The binder covers a surface of a putative pterin-4-alpha-carbinolamine dehydratase from Cyanobacteriota, where a helix lies beside the exposed edge of a β-strand.

Target: MLPILYFSLLDSSCLTLEKSNVIIESKLIITQNMVLNETEVRQKLANYPNWVTSGQSINTTYKFKDFIQAVEFVNRLVEPAERAGHHPDIEISYNKVTIHLTTHDAGGITQKDFDLAEEIQRIIKGF

Starting binder, 63 residues: MDDDDDDDDDDFDIRVVLRMPAKGGGTREKLTAALNAIAKVVKKMKKKGKKKIKVHIIIKWDW

In silico complex, binder last:
């Protein structure tokens, strides 16, 4: 009884987490076990010809008509990243946008990175 | 105003690092507002006749 009361009083996010333990554990196990090896990454990259790997991340650079279009593109990435709970590192060099995808808590490239890359490829088509 | 006599007066260089919390309300709005503010500054510099505009924005997330 004492450990449960101590846990409940320490953190309200811990209280919320207790109600969702089964679902959270299942999702965490799936994401942690999905680190892709070099061969798997290379095979998946065949479907993303504008993307390359630096070993720990997949990366692409898009060139836009002007800076305003580059900003619009990056603004369009925010909602999909929030929805996925997975955020790219982004560099904007005037009209060029470089995107870096990796799964930090897995320590490598996972399917989450490729799922977001697919969404990014869908978004770029409107530019 | 008159530009300075430096040969680089036609240059406008912005370097910004935006460190975004991965969790917390209003992150989307803050990022969009920051990017749009930078875009307004760049547009203003183009109207002033700046020839060489360099913009480097790095967006990183705190986990």
């Amino acid at each position: 009884m004492l450990p449960i009361l101590y846990f409940s009083l320490l953190d309200s996010s811990c209280l919320t987490l207790e109600k969702s333990n089964v679902i959270i554990e299942s999702k965490l196990i799936i994401t942690q076990n999905m680190v892709l090896n070099e061969t798997e990454v290379r095979q998946k990259l065949a479907n993303y010809p504008n993307w390359v790997t630096s070993g720990q991340s997949i990366n692409t650079t898009y060139k836009f008509k002007d800076f305003i279009q580059a900003v619009e593109f990056v603004n369009r990435l925010v909602e999909p990243a929030e929805r996925a709970g997975h955020h790219p590192d982004i560099e904007i060099s005037y009209n060029k946008v470089t995107i870096h995808l990796t799964t930090h808590d897995a320590g490598g490239i996972t399917q989450k990175d490729f799922d977001l890359a697919e969404e990014i490829q869908r978004i770029i088509k409107g530019f | 105003m008159d530009d300075d006599d430096d040969d680089d007066d036609d240059d406008f260089d912005i370097r910004v690092v935006l460190r975004m919390p991965a969790k917390g309300g209003g992150t989307r709005e803050k990022l969009t507002a920051a990017l749009n503010a930078i875009a307004k500054v760049v547009k203003k510099m183009k109207k002033k006749g700046k020839k060489k505009i360099k913009v480097h924005i790095i967006i990183k997330w705190d986990w």

The binder's second strand pairs with that edge, with V55, I57 and I59 making backbone hydrogen bonds to target Y94, I92 and I90. The binder's helix meets target F67, V74, N75 and V78, while its W61 and W63 reach target H87 and H104. All structures and effects here come from computational predictions assessed at the interface, not from measurements. Mutations always refer to the binder.

## Mutant 1

Given L35→Q + K60→Y, the mutant is expected to bind far more weakly than the starting design, which remains the current lead. Helix residue L35 rests against target V74, while strand residue K60 only grazes target D89. The mutant cannot be placed reliably, so its contacts are unknown. A polar amide may suit the valine poorly, but neither mutation is tested alone.

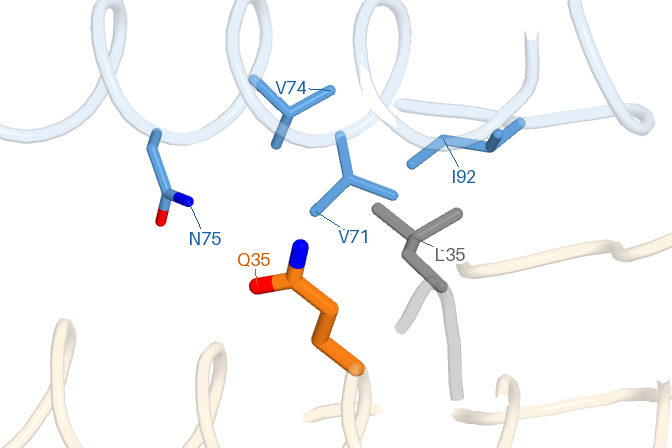
L35→Q beside target V71, V74, N75 and I92, with the old side chain gray, the new one orange and target residues blue. Dashes in these pictures mark polar contacts in a single prediction; the discussion ignores those that don't recur across predictions.

## Mutant 2

Consider T27→Y + L35→T + V55→Y. Together they hurt predicted binding badly and leave the binding geometry uncertain. In the lead, T27 brushes target E82, L35 meets V74, and V55 nestles against F67 and Y94. Threonine may offer too little nonpolar surface at 35, and tyrosine may crowd the aromatic pair at 55.

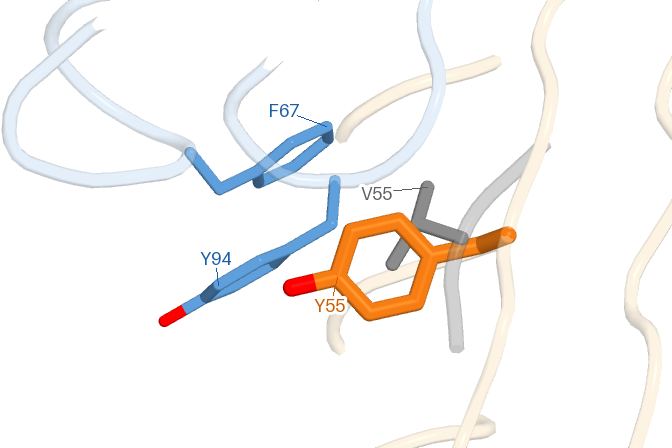
V55→Y with target F67 and Y94.

## Mutant 3

With N36→K + I57→A + I58→Y + W61→V, the modelled hold on the target is much looser, and no dependable complex emerges. Several contacts are at stake: N36 hydrogen-bonds to target N75, I57 sits against F67 and I92, and W61 leans on H87. I58 only skims the target strand. Shrinking I57 and W61 plausibly removes useful packing.

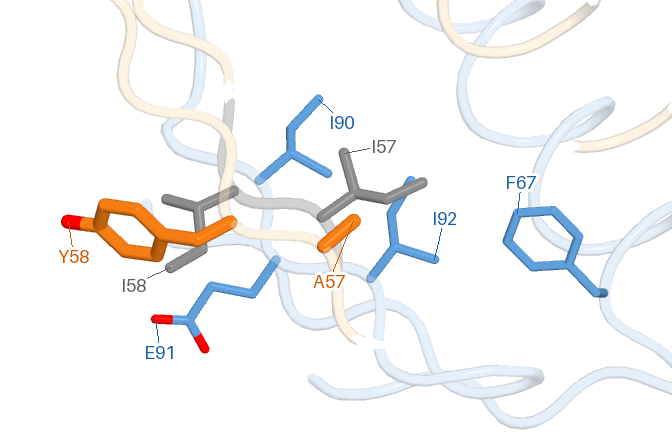
I57→A + I58→Y with target F67, I90, E91 and I92.

## Mutant 4

The effect of R28→A + K30→R + H56→E on predicted binding is favorable, and this mutant becomes the current lead. On the helix, R28 lay against target V78, whereas A28 meets E82. Position 30 has no lasting contact either way. On the strand, E56 keeps histidine's contact with target S93 and adds a hydrogen bond. A carboxylate suits a serine hydroxyl, which may explain part of the gain.

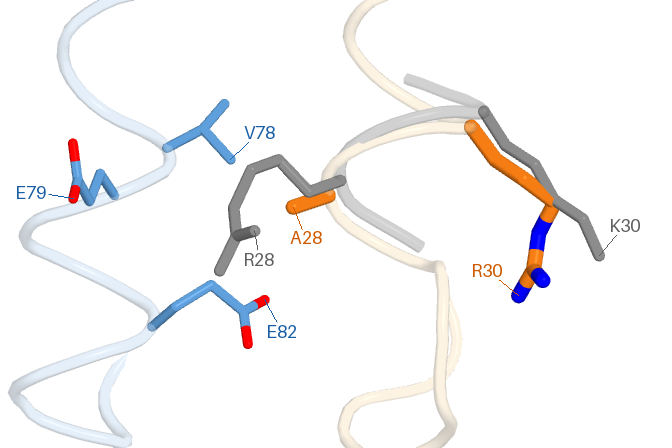
R28→A + K30→R with target V78, E79 and E82.

## Mutant 5

Given K46→R + V55→M + E56→N + K60→R, the mutant is expected to fall far short of the current lead. N56 loses the hydrogen bond to target S93, perhaps because it is shorter and uncharged. M55 keeps valine's contacts, R46 grazes target Y94 as lysine did, and R60 settles closer against D89. The lost bond is the clearest suspect, though unproven.

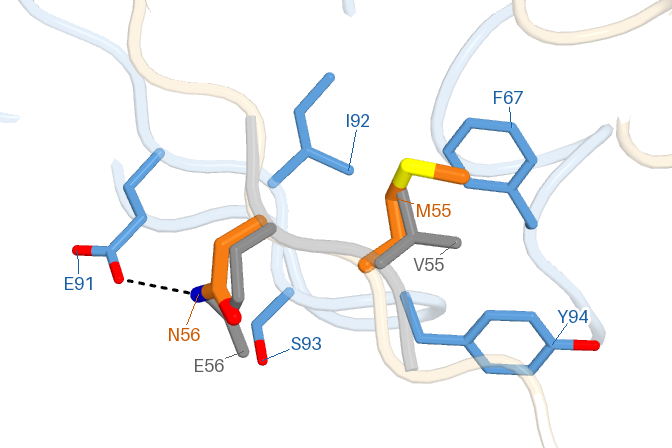
V55→M + E56→N with target F67, E91, I92, S93 and Y94.

## Mutant 6

Consider D62→L + W63→Q, at the binder's C-terminus. The pair helps predicted binding and is carried forward. W63 lay against target H104 and hydrogen-bonded to it, yet Q63 makes no persistent contact here, and neither does aspartate or leucine at 62. The contacts do not explain the improvement.

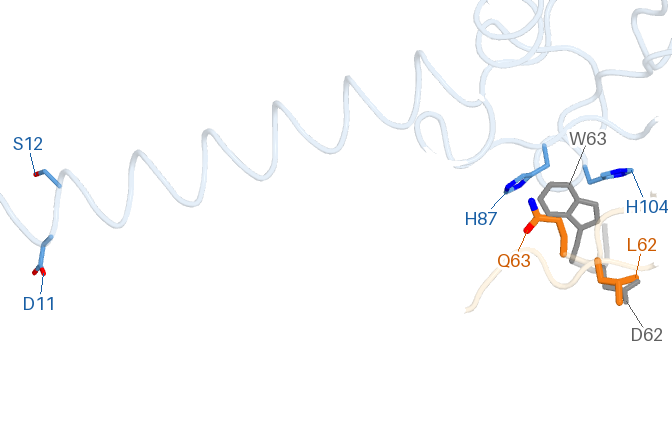
D62→L + W63→Q with target D11, S12, H87 and H104.

## Mutant 7

With L35→N + I59→N, the modelled grip is far weaker and the binder's position is unresolved. In the lead, L35 covers target V74, and I59 both pairs with and rests against I90. Burying amides against these hydrocarbon side chains would probably cost hydrogen bonds to water with little in return.

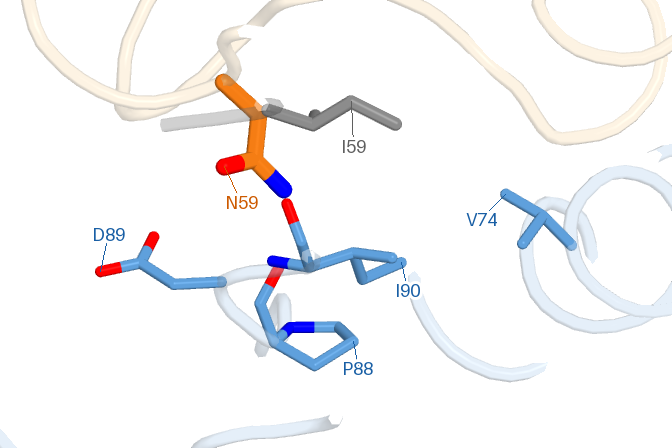
I59→N, laid onto the earlier design's pose, with target V74, P88, D89 and I90.

## Mutant 8

For L35→F + I57→L, the predicted effect is strongly unfavorable, with no trustworthy placement. Both mutations keep nonpolar side chains where the lead meets target V74, F67 and I92, so shape may matter too. Phenylalanine is bulkier than leucine, and leucine lacks the β-branching that suits isoleucine to a strand.

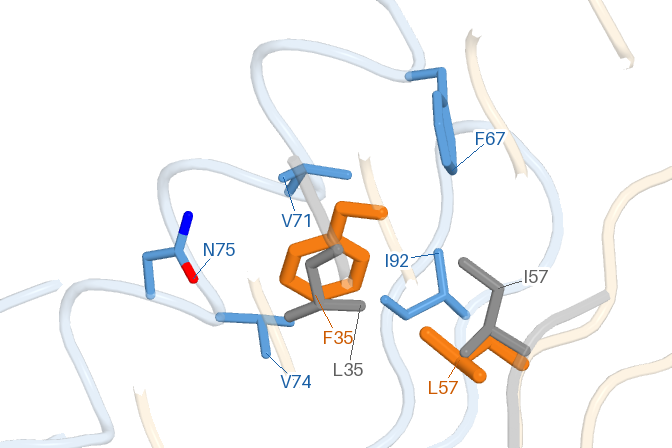
L35→F + I57→L with target F67, V71, V74, N75 and I92.

## Mutant 9

Given A28→I + I59→F, the mutant is expected to bind much less well than the current lead. Both mutations add bulk at existing contacts, A28 against target E82 and I59 against I90. Crowding is plausible, but the predicted complex is too uncertain to show it.

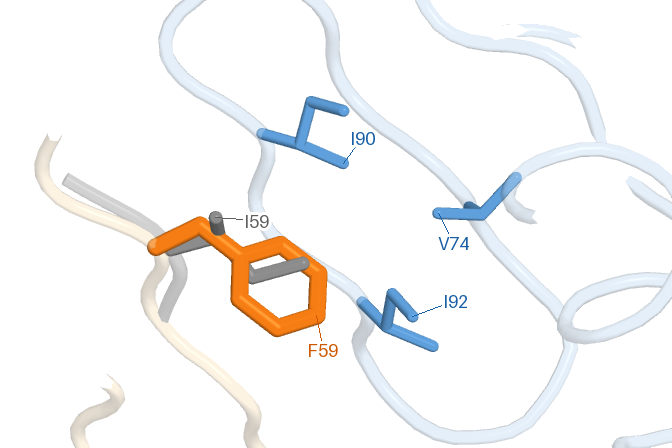
I59→F with target V74, I90 and I92.

## Mutant 10

Consider M20→L + T27→A + K52→R + K60→R. They help predicted binding, making this the current lead. Positions 20, 27 and 52 stay clear of steady contact. Where K60 only brushed target D89, R60 lies against it and forms a salt bridge with E91. Arginine's long, positive side chain suits this acidic stretch and may contribute. The same mutation appears in mutant 5 without that bridge, so it guarantees nothing by itself.

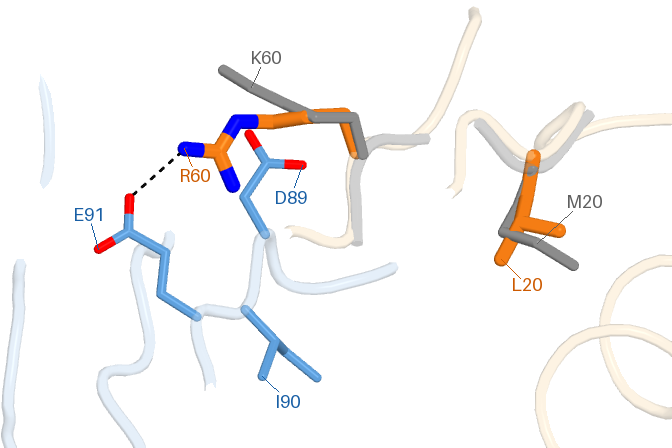
M20→L + K60→R with target D89, I90 and E91.

## Mutant 11

With L35→V + A39→E + I53→F, the computed hold is much looser, and the binder finds no reliable position. Valine shortens the side chain facing target V74. Glutamate brings charge to a helix position that skims F67 and I68, and phenylalanine enlarges the strand residue touching Y94. Any of these could disturb the nonpolar fit.

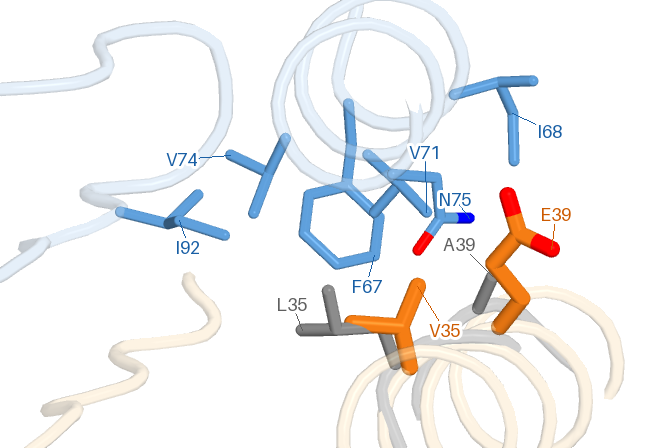
L35→V + A39→E, laid onto the earlier design's pose, with target F67, I68, V71, V74, N75 and I92.

## Mutant 12

The effect of L35→V + I58→G + R60→G on predicted binding is sharply unfavorable. V35 meets target V71 instead of V74. G58 only grazes I90, and G60 gives up the E91 salt bridge and close contact with D89. Elsewhere, I53 leaves target Y94, while E56 and W61 lose their hydrogen bonds to S93 and D89. Flexible glycines may loosen the whole strand.

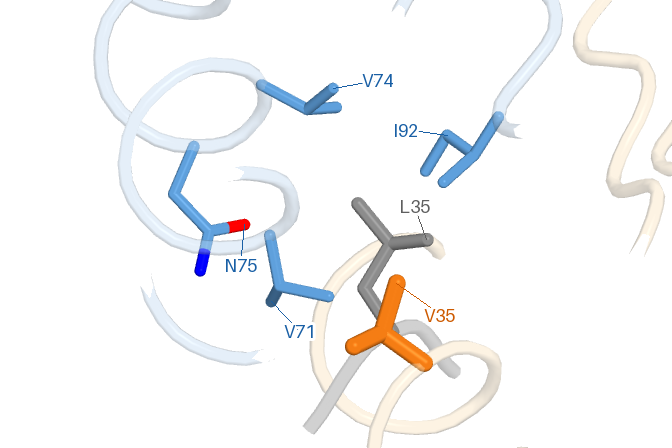
L35→V with target V71, V74, N75 and I92.

## Mutant 13

Given A22→I + L31→E + E56→Y, the mutant is expected to trail the current lead by a wide margin. Y56 lies across target E91 and S93 but, like N56 earlier, lacks the hydrogen bond to S93. E31 puts a charge near nonpolar V74, V78 and I90, probably a poor match. Loop residue 22 loses its faint touch on target H87. Binder K46 gains a hydrogen bond to Y94, while W61 loses its bond to the P88 backbone.

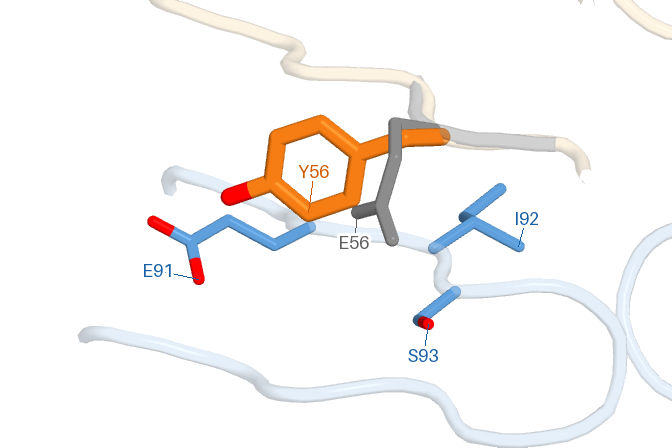
E56→Y with target E91, I92 and S93.

## Mutant 14

Consider V55→S + W61→K. They greatly weaken predicted binding and leave the pose in doubt. These residues hold opposite ends of the paired strand, V55 against target F67 and Y94, and W61 against H87 with hydrogen bonds to P88 and D89. A small hydroxyl and a flexible cation probably cannot replace their packing.

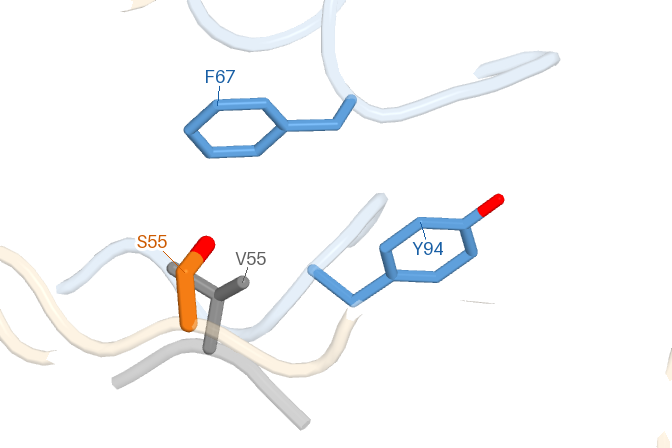
V55→S with target F67 and Y94.

## Mutant 15

With I38→A + K44→R, the modelled hold is neither tighter nor looser, and the current lead stays. A38 still touches target F67, and position 44 makes no sustained contact. Binder A39 now rests against V71 and K46 hydrogen-bonds to Y94, perhaps offsetting the smaller side chain.

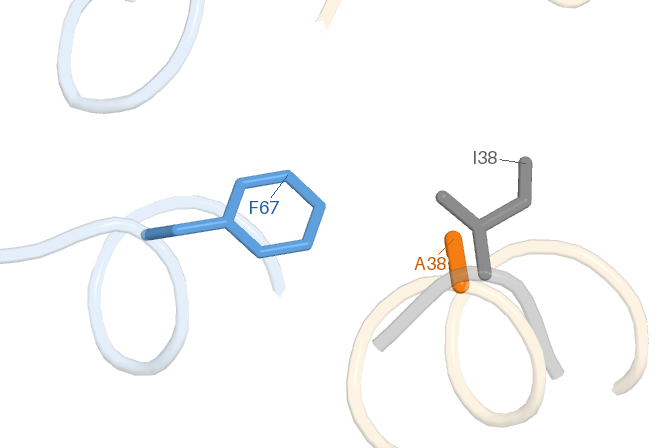
I38→A with target F67.

## Mutant 16

For D10→E + G25→P, the predicted effect is neutral, so neither is kept. Both lie in binder loops with no steady target contact before or after, which fits the unchanged result.

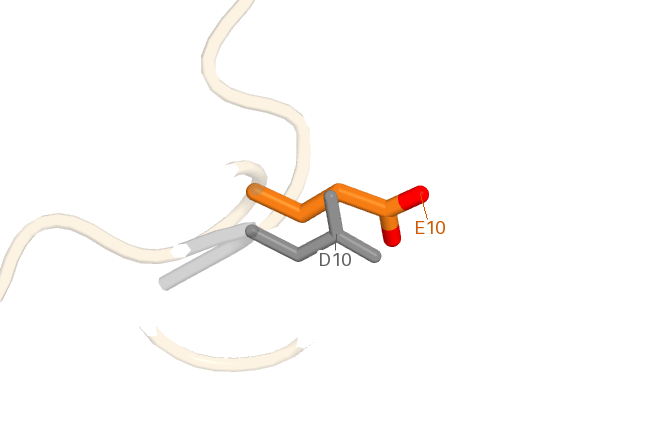
D10→E, with no target residue close enough to draw.

## Mutant 17

Given D13→T + I38→A, the mutant is expected to roughly equal the current lead, which is retained. Position 13, on the first strand, has no lasting target contact. Again A38 reaches target F67 and K46 gains the hydrogen bond to Y94, suggesting that isoleucine's bulk is dispensable at 38.

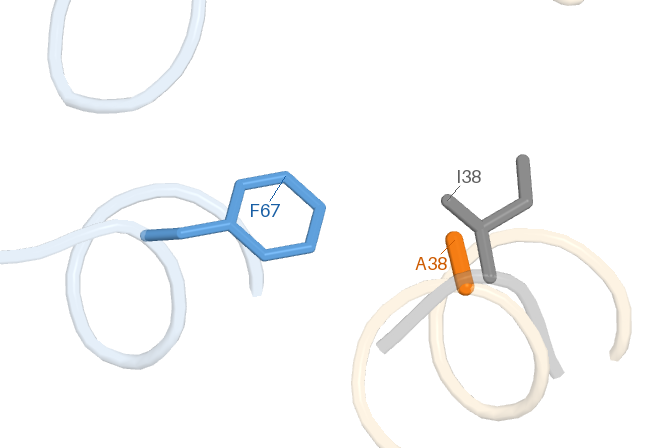
I38→A with target F67.

## The resulting design

The best design is mutant 10, which also carries the mutations of mutants 4 and 6. It is predicted to bind far better than the start, with a confidently modelled interface in which Q63 does touch target H104.

Final binder: MDDDDDDDDDDFDIRVVLRLPAKGGGAAERLTAALNAIAKVVKKMKKKGKKRIKVEIIIRWLQ

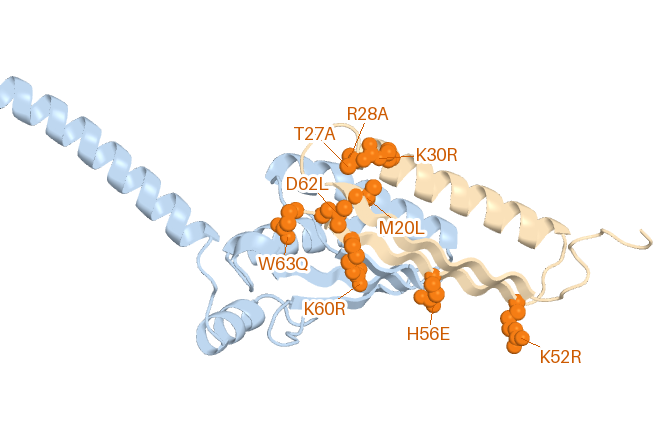
The final complex, with the target pale blue, the binder pale orange and side chains that differ from the start as orange spheres.

## What this target wants

The predictions favor a binder strand paired with target I90 to Y94, with β-branched, nonpolar V55, I57 and I59 against F67, Y94, I92 and I90. I53 and the broad ring of W61 support its ends. On the strand's other face, they favor a hydrogen-bond acceptor, E56, for target S93 and a long cation, R60, for D89 and E91.

On the binder's helix, the predictions favor leucine at 35 against target V74, with N36 bonding to N75 and V42 touching F67. Every mutant replacing L35 fares far worse, though each carries other mutations. Position 38 tolerates alanine, and 63 does not need tryptophan.

They disfavor polar or bulkier replacements in the nonpolar core, glycines in the paired strand, and glutamate at 31 or 39. Because the mutations always come in groups, these preferences remain inferences about individual positions.